Designing a minibinder for a tick Spatzle protein

The surface this binder covers is a set of strands and loops, mixing hydrophobic side chains with charged and polar ones. It belongs to putative Spatzle, alternatively spliced isoform 11.27, from Ixodoidea.

Target sequence: MRLRGSAFRSYFQDVDREELLTDDLPPAASPSEQRVRVPFGGDVAEAQVCDVRVEVRYPRFGLDKDGAMKLIVNDGGEYRQPVRIEVCRNEGGTCDRIHDMLPAGHSTRCATKYVNRVLVALSTEDNRVEPMPTRFSFPAACVCFVRTYYYPGKL

Starting binder, 78 residues: NPEYYDEAPEGQNFLGNAEGIYYLLKDLIEALKGKDILKEPLTEEEKKEFLRLAEKRGFPPEEAEKAYEFFEKYFFKQ

A model of the two together, with the target as the first chain:
């Protein structure tokens, strides 16, 4: 399997970069408020309205856009393709703070948003096995949505 | 709803051996020439060939059985 000096080399993580990926992970601890220094000399409190779990994963198989199962190249050694994912901790739950501020007829929900990532996977099409760049969908953010209900009887 | 899988299902560590899997599938396709392993169910004799080829590629017999079950579930036609 020719992965090393080919067009595939850029897909695989070097060993030394693994620490940089983990440096970006938030603590496993809860969401909550952070104190952030701003340009005008004050501290402010900032908080996400949807709690997120952030992880680095090494996916070994998944479904492509056509629903076909593919084996993703992740061998724990020389050929590693990490994916940083973000998943709602409370999928479908209300958005913190905002939910109680909205007028009647509105609600909020936190939902995981997915994006595509290209990874090298084993294609088994045409009764052959070849490494091939393949598109997979991964959770990438937890986003707050505001729902507005329109009730005909109230208009 | 897109799906992803980050670890092998329980007891299927063979998925971490991508090179071994590549050669196993390549050997299987060659051994079963004239059969599309994604469109036709494997016979009992073809299962034995899968297990033999897996052992030849260095998979322990226990892992070879689990590999067959995984491929039967997700890749081979039922």
């Amino acid at each position: 399997m020719r992965l090393r000096g080919s067009a595939f080399r850029s897909y695989f993580q070097d060993v030394d970069r693994e620490e940089l990926l983990t440096d970006d992970l938030p603590p496993a601890a809860s969401p909550s408020e952070q104190r952030v220094r701003v340009p005008f000399g004050g501290d402010v409190a900032e908080a996400q309205v949807c709690d997120v779990r952030v992880e680095v994963r090494y996916p070994r198989f998944g479904l492509d856009k056509d629903g076909a199962m593919k084996l993703i190249v992740n061998d724990g050694g020389e050929y590693r393709q990490p994916v940083r994912i973000e998943v709602c901790r409370n999928e479908g739950g209300t958005c913190d703070r905002i939910h109680d501020m909205l007028p009647a007829g509105h609600s909020t929900r936190c939902a995981t948003k997915y994006v595509n990532r290209v990874l090298v996977a084993l294609s088994t099409e045409d009764n052959r096995v070849e490494p091939m760049p393949t598109r997979f969908s991964f959770p990438a953010a937890c986003v707050c949505f505001v729902r507005t209900y329109y009730y005909p009887g109230k208009l | 709803n897109p799906e992803y899988y980050d670890e092998a299902p329980e007891g299927q560590n063979f998925l971490g051996n991508a090179e071994g899997i590549y050669y196993l599938l390549k050997d299987l396709i060659e051994a079963l020439k004239g059969k599309d392993i994604l469109k036709e169910p494997l016979t009992e004799e073809e299962k034995k060939e899968f297990l033999r080829l897996a052992e030849k590629r260095g998979f322990p017999p226990e892992e070879a059985e689990k590999a067959y079950e995984f491929f039967e579930k997700y890749f081979f036609k039922q």

All structures and binding effects here are computed, not measured. Each trial is compared with the working design, the best so far, and every swap is in the binder.

Trial 1. Q: What does D6->R do, in the loop after the first strand? A: Predicted binding is improved. D6 forms a salt bridge with target R57, whereas arginine packs on target F61 and L63, which may suit its long, flat-ended side chain. Nearby, binder Y74 gains contact with target F61, while binder Y5 loses its backbone hydrogen bond to target R60. The swap is kept.

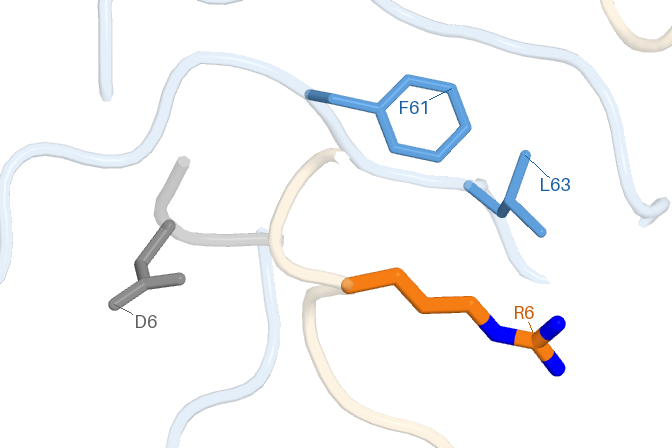
D6->R near target F61 and L63, with the old binder laid onto the new pose (old side chain gray, new orange, target blue). Each close-up shows one of several predicted models, with close polar atoms joined by dashes; the text counts only contacts that most of the models share.

Trial 2. Q: How does R6->K compare? A: The variant is expected to be a much weaker binder, and it has no reliable placement on the target. Lysine keeps the charge, so charge alone seems not to explain how arginine suits target F61 and L63. R6 stays.

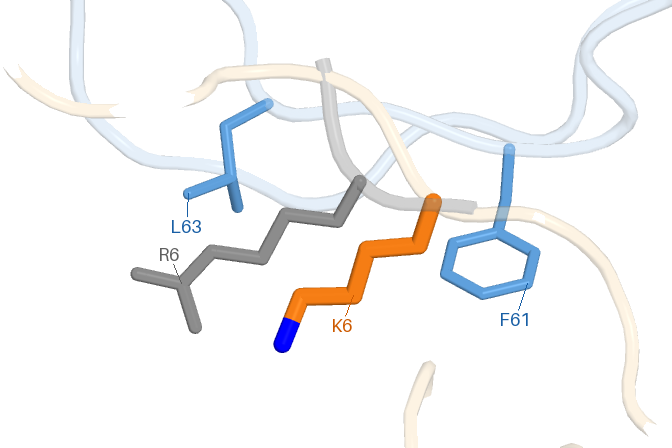
R6->K with target F61 and L63.

Trial 3. Q: What follows from F70->I, in the third helix? A: The modelled interface deteriorates sharply, leaving the binding mode uncertain. F70 rests on target F61 and M69, and a shorter, branched side chain probably cannot cover them as a ring does.

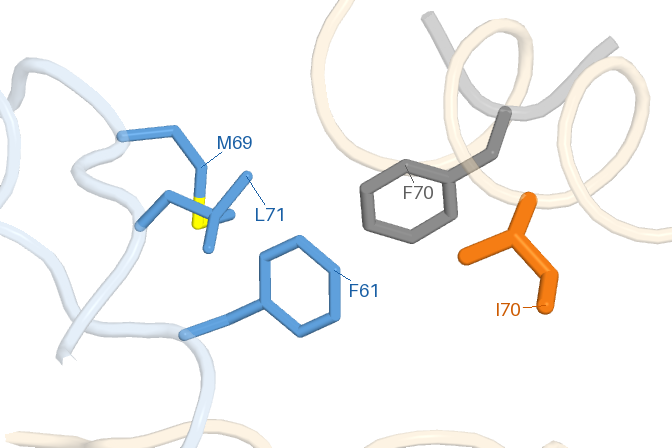
F70->I with target F61, M69 and L71.

Trial 4. Q: And F70->L? A: This is predicted to be strongly deleterious, again without a dependable complex. Both aliphatic replacements fare badly, suggesting that the patch at target F61 and M69 favors the ring's size or flatness. F70 stays.

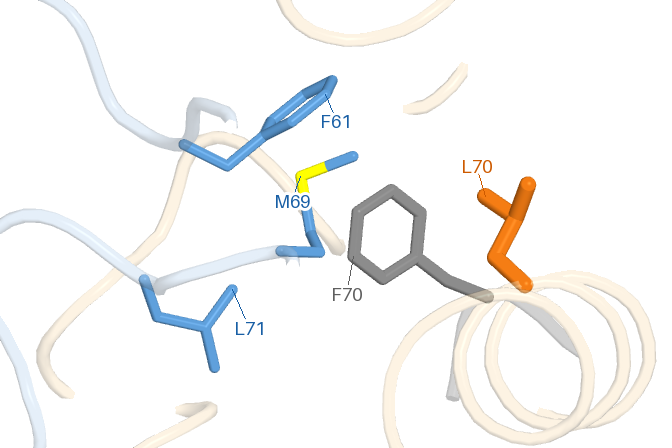
F70->L beside target F61, M69 and L71.

Trial 5. Q: What is the effect of A18->P, in the first helix? A: It is predicted to stabilize the complex. Alanine touches target V73, and proline reaches D75 as well. Its ring may fill a little more space against this target loop while stiffening the binder's backbone. P18 joins the working design.

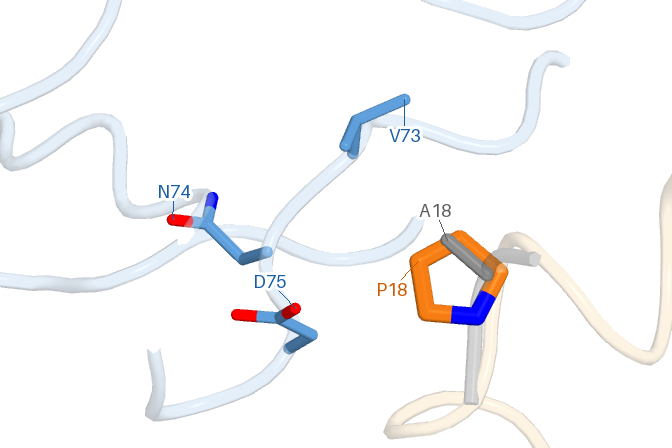
A18->P with target V73, N74 and D75.

Trial 6. Q: How does E19->K/Y23->Q/F71->M fare? A: Predicted binding is greatly reduced, and no trustworthy arrangement emerges. In the working design, E19 lies against target M1, Y23 hydrogen-bonds to that residue's backbone, and F71 packs on target L71. Losing the rings may be costly, but the effects cannot be separated, and none of the swaps is kept.

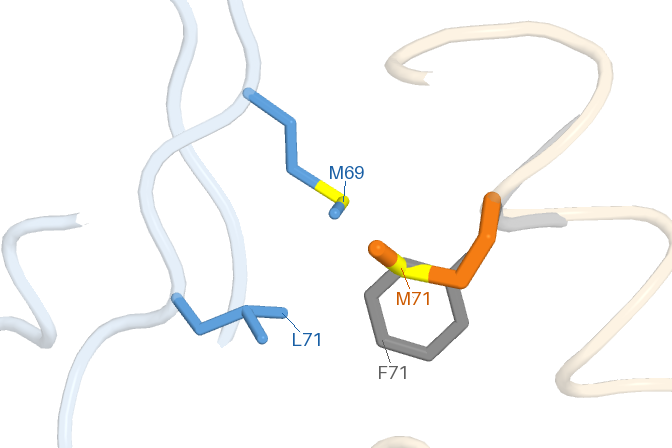
F71->M near target M69 and L71, with the variant laid onto the earlier pose.

Trial 7. Q: What about Y4->N/Y5->L/R6->M, in and just after the first strand? A: Predicted binding is essentially unchanged. Asparagine touches target L63 but lacks Y4's backbone bond to it and its contact with S137. Leucine meets target P59 and F138 as Y5 does. Methionine gives up packing on L63, retains target F61 and adds a backbone bond to R60. Gains and losses may cancel, and the working design stands.

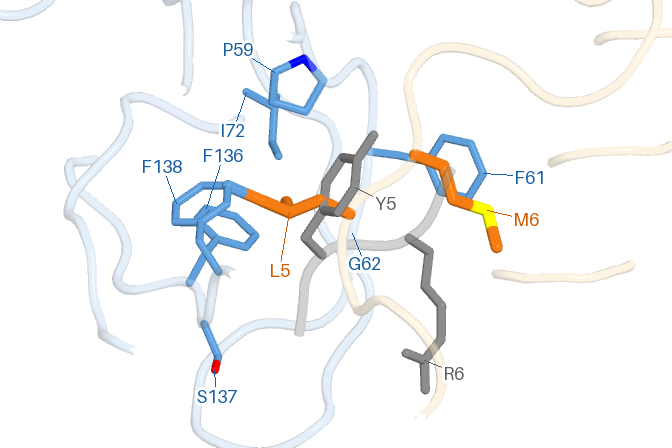
Y5->L/R6->M with target P59, F61, G62, I72 and F136 to F138.

Trial 8. Q: What happens with L25->G, in the first helix? A: It is predicted to destabilize the complex severely, and the binder's position becomes uncertain. Glycine removes the side chain that packs on target V129 and may also loosen the helix. L25 stays.

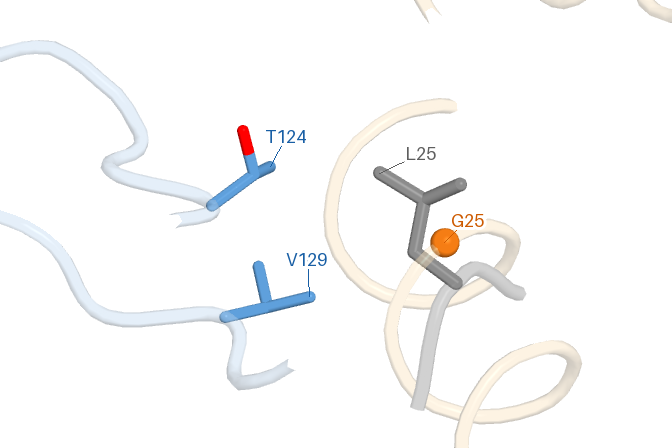
L25->G near target T124 and V129, with the variant laid onto the earlier pose.

Trial 9. Q: What does K26->L do, one position along? A: The modelled interface deteriorates greatly, with no credible placement. K26 only grazes target V129, so the contacts do not explain a loss this large. The swap is dropped.

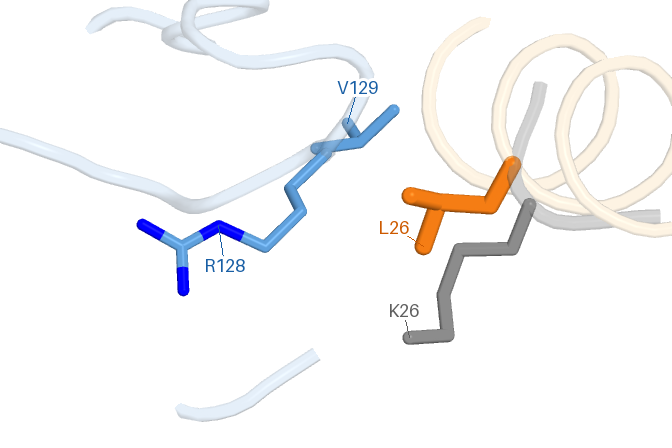
K26->L near target R128 and V129, with the variant laid onto the earlier pose.

Trial 10. Q: How does Y4->F/Y5->K/R6->D turn out? A: The variant is expected to be a weaker binder. Aspartate leaves target F61 and L63 to restore the R57 salt bridge. Lysine trades Y5's packing on target P59 and F138 for backbone bonds to R60 and F61, while phenylalanine moves onto I85, F138 and P139. The backbone bond to target L63 passes from binder position 4 to E3. The strand appears to slip back toward its starting alignment, and the set is dropped.

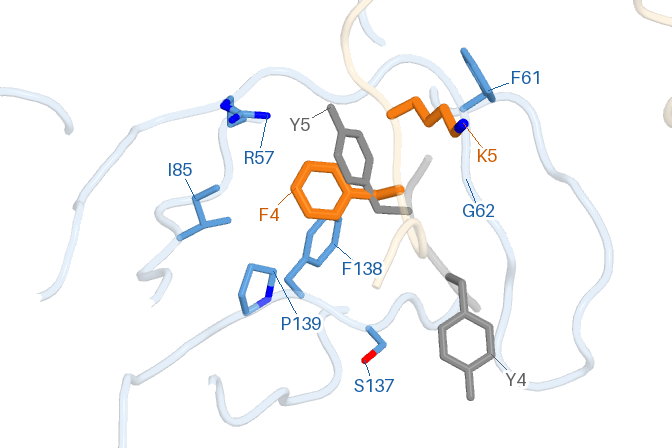
Y4->F/Y5->K near target R57, F61, G62, I85 and S137 to P139, with the old binder laid onto the new pose.

Trial 11. Q: What comes of E3->V/Y5->W/E19->K, spanning the first strand and helix? A: The modelled interface improves greatly. E3 hardly meets the target, whereas valine, a good strand former, packs on target G62, L63, D64, K70 and F136 and makes backbone bonds to R135 and S137. Tryptophan keeps tyrosine's contacts with target P59 and F138 and extends to R57, I85 and P139. K19 only brushes target M1, where E19 packs. The strand swaps plausibly drive the gain, though none is tested alone here. All are carried forward.

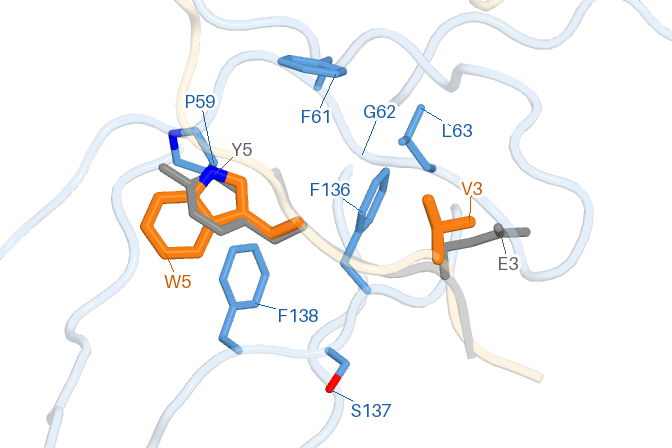
E3->V/Y5->W with target P59, F61 to L63 and F136 to S137 and F138.

Trial 12. Q: What does W5->F change? A: Predicted binding is sharply reduced. Phenylalanine still meets target R57, P59 and F138 but misses I85 and P139, and binder P2 loses contact with target N116, R135 and S137. In this design, tryptophan's larger ring system seems to span the patch and steady the binder's tip. W5 stays.

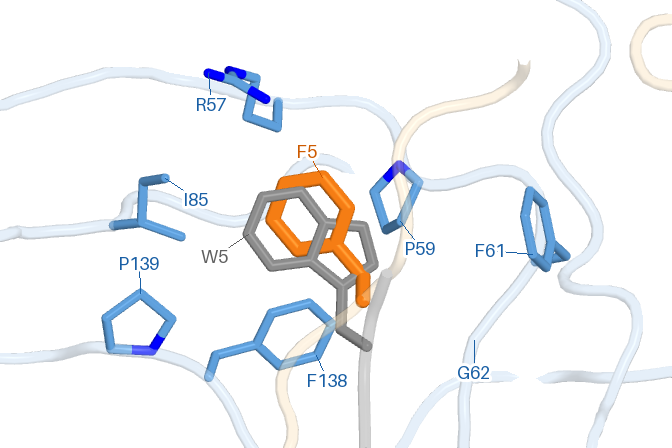
W5->F with target R57, P59, F61, G62, I85, F138 and P139.

Trial 13. Q: What of K35->A, in the loop after the first helix? A: It is predicted to be deleterious. The K35 backbone hydrogen-bonds to target N127; with alanine, the binder sits differently and this position merely grazes target L122. Alanine could make the same backbone bond, so the cause is probably indirect. K35 stays.

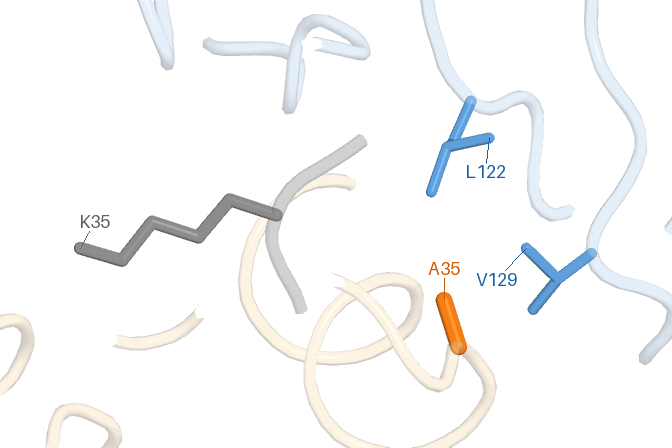
K35->A near target L122 and V129, with the old binder laid onto the new pose.

Trial 14. Q: Where does W5->L/P18->V/Y74->M lead? A: The variant is expected to be a far weaker binder, with no reliable binding mode. It removes W5's broad packing, P18's ring against target V73 to D75, and Y74's ring on target L63. Any of these could matter, and the set is discarded.

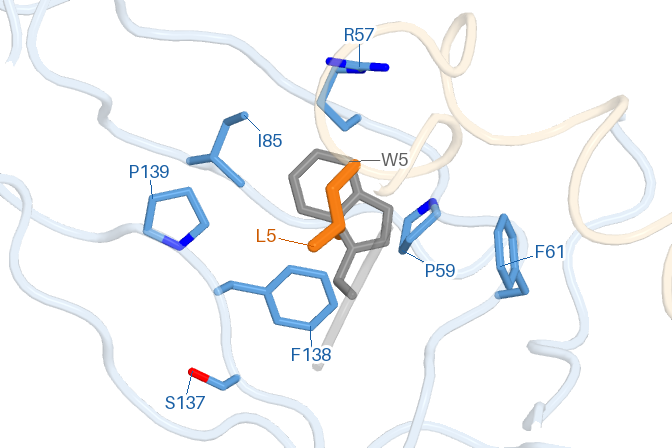
W5->L near target R57, P59, F61, I85 and S137 to P139, with the variant laid onto the earlier pose.

Trial 15. Q: How does the first helix respond to P18->Y/Y22->V/I29->Q? A: The set is predicted to destabilize the complex greatly, leaving its geometry in doubt. Tyrosine may crowd target V73 to D75, valine may fall short of Y22's target partners M1, L122 and V129, and glutamine makes I29's contact point with target N127 and R128 polar. No single cause can be assigned, and nothing is kept.

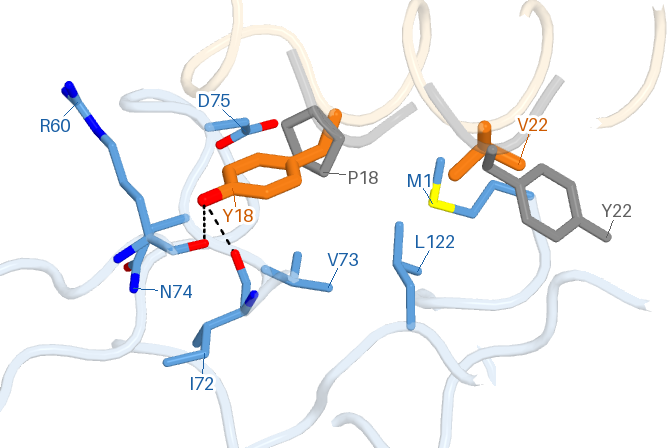
P18->Y/Y22->V with target M1, R60, I72 to D75 and L122.

Trial 16. Q: What does P2->T do, at the binder's tip? A: It is predicted to be neutral. Proline packs on target N116, R135, F136 and S137. Threonine retains S137 and hydrogen-bonds to R135, perhaps offsetting the lost packing. The working design keeps P2.

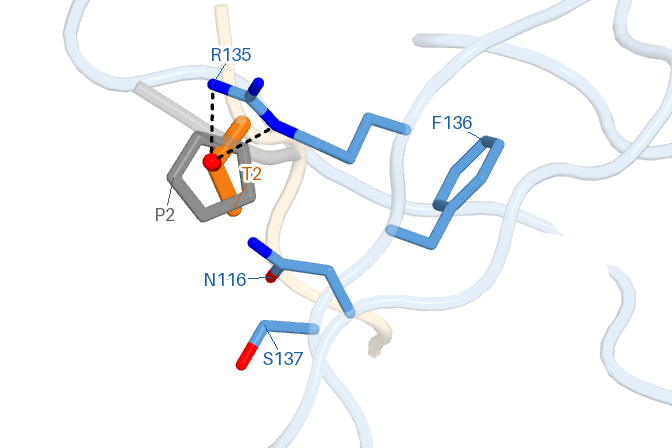
P2->T with target N116 and R135 to S137.

The best design comes from trial 11 and carries E3->V/Y5->W/D6->R/A18->P/E19->K. It is expected to be a much stronger binder than the start, and its interface is modelled with confidence.

Final sequence: NPVYWREAPEGQNFLGNPKGIYYLLKDLIEALKGKDILKEPLTEEEKKEFLRLAEKRGFPPEEAEKAYEFFEKYFFKQ

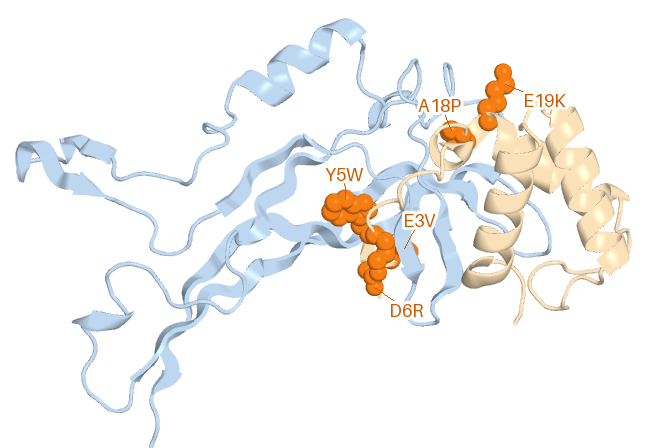
The final complex, with the target pale blue, the binder pale orange and side chains that differ from the start as orange spheres.

For this target, the predictions favor a binder whose opening segment makes backbone bonds to target F61 and L63 on one side and R135 and S137 on the other. Valine fits binder position 3, and tryptophan at 5 covers the patch formed by target P59, I85, F138 and P139. Position 6 favors arginine against target F61 and L63, although uncharged methionine is tolerated in one combination. Position 2 accepts proline or threonine.

In the helices, the predictions favor proline at binder position 18 against target V73 to D75, leucine at 25 against target V129, and phenylalanine at 70 against target F61 and M69. Binder Y22, Y23, I29, F71 and Y74 also line the interface, but their value is tested only in groups.

The predictions argue against lysine or aspartate at position 6, phenylalanine in place of W5, isoleucine or leucine at 70, and glycine at 25. They also favor retaining binder K26 and K35, even though their modest contacts do not reveal why.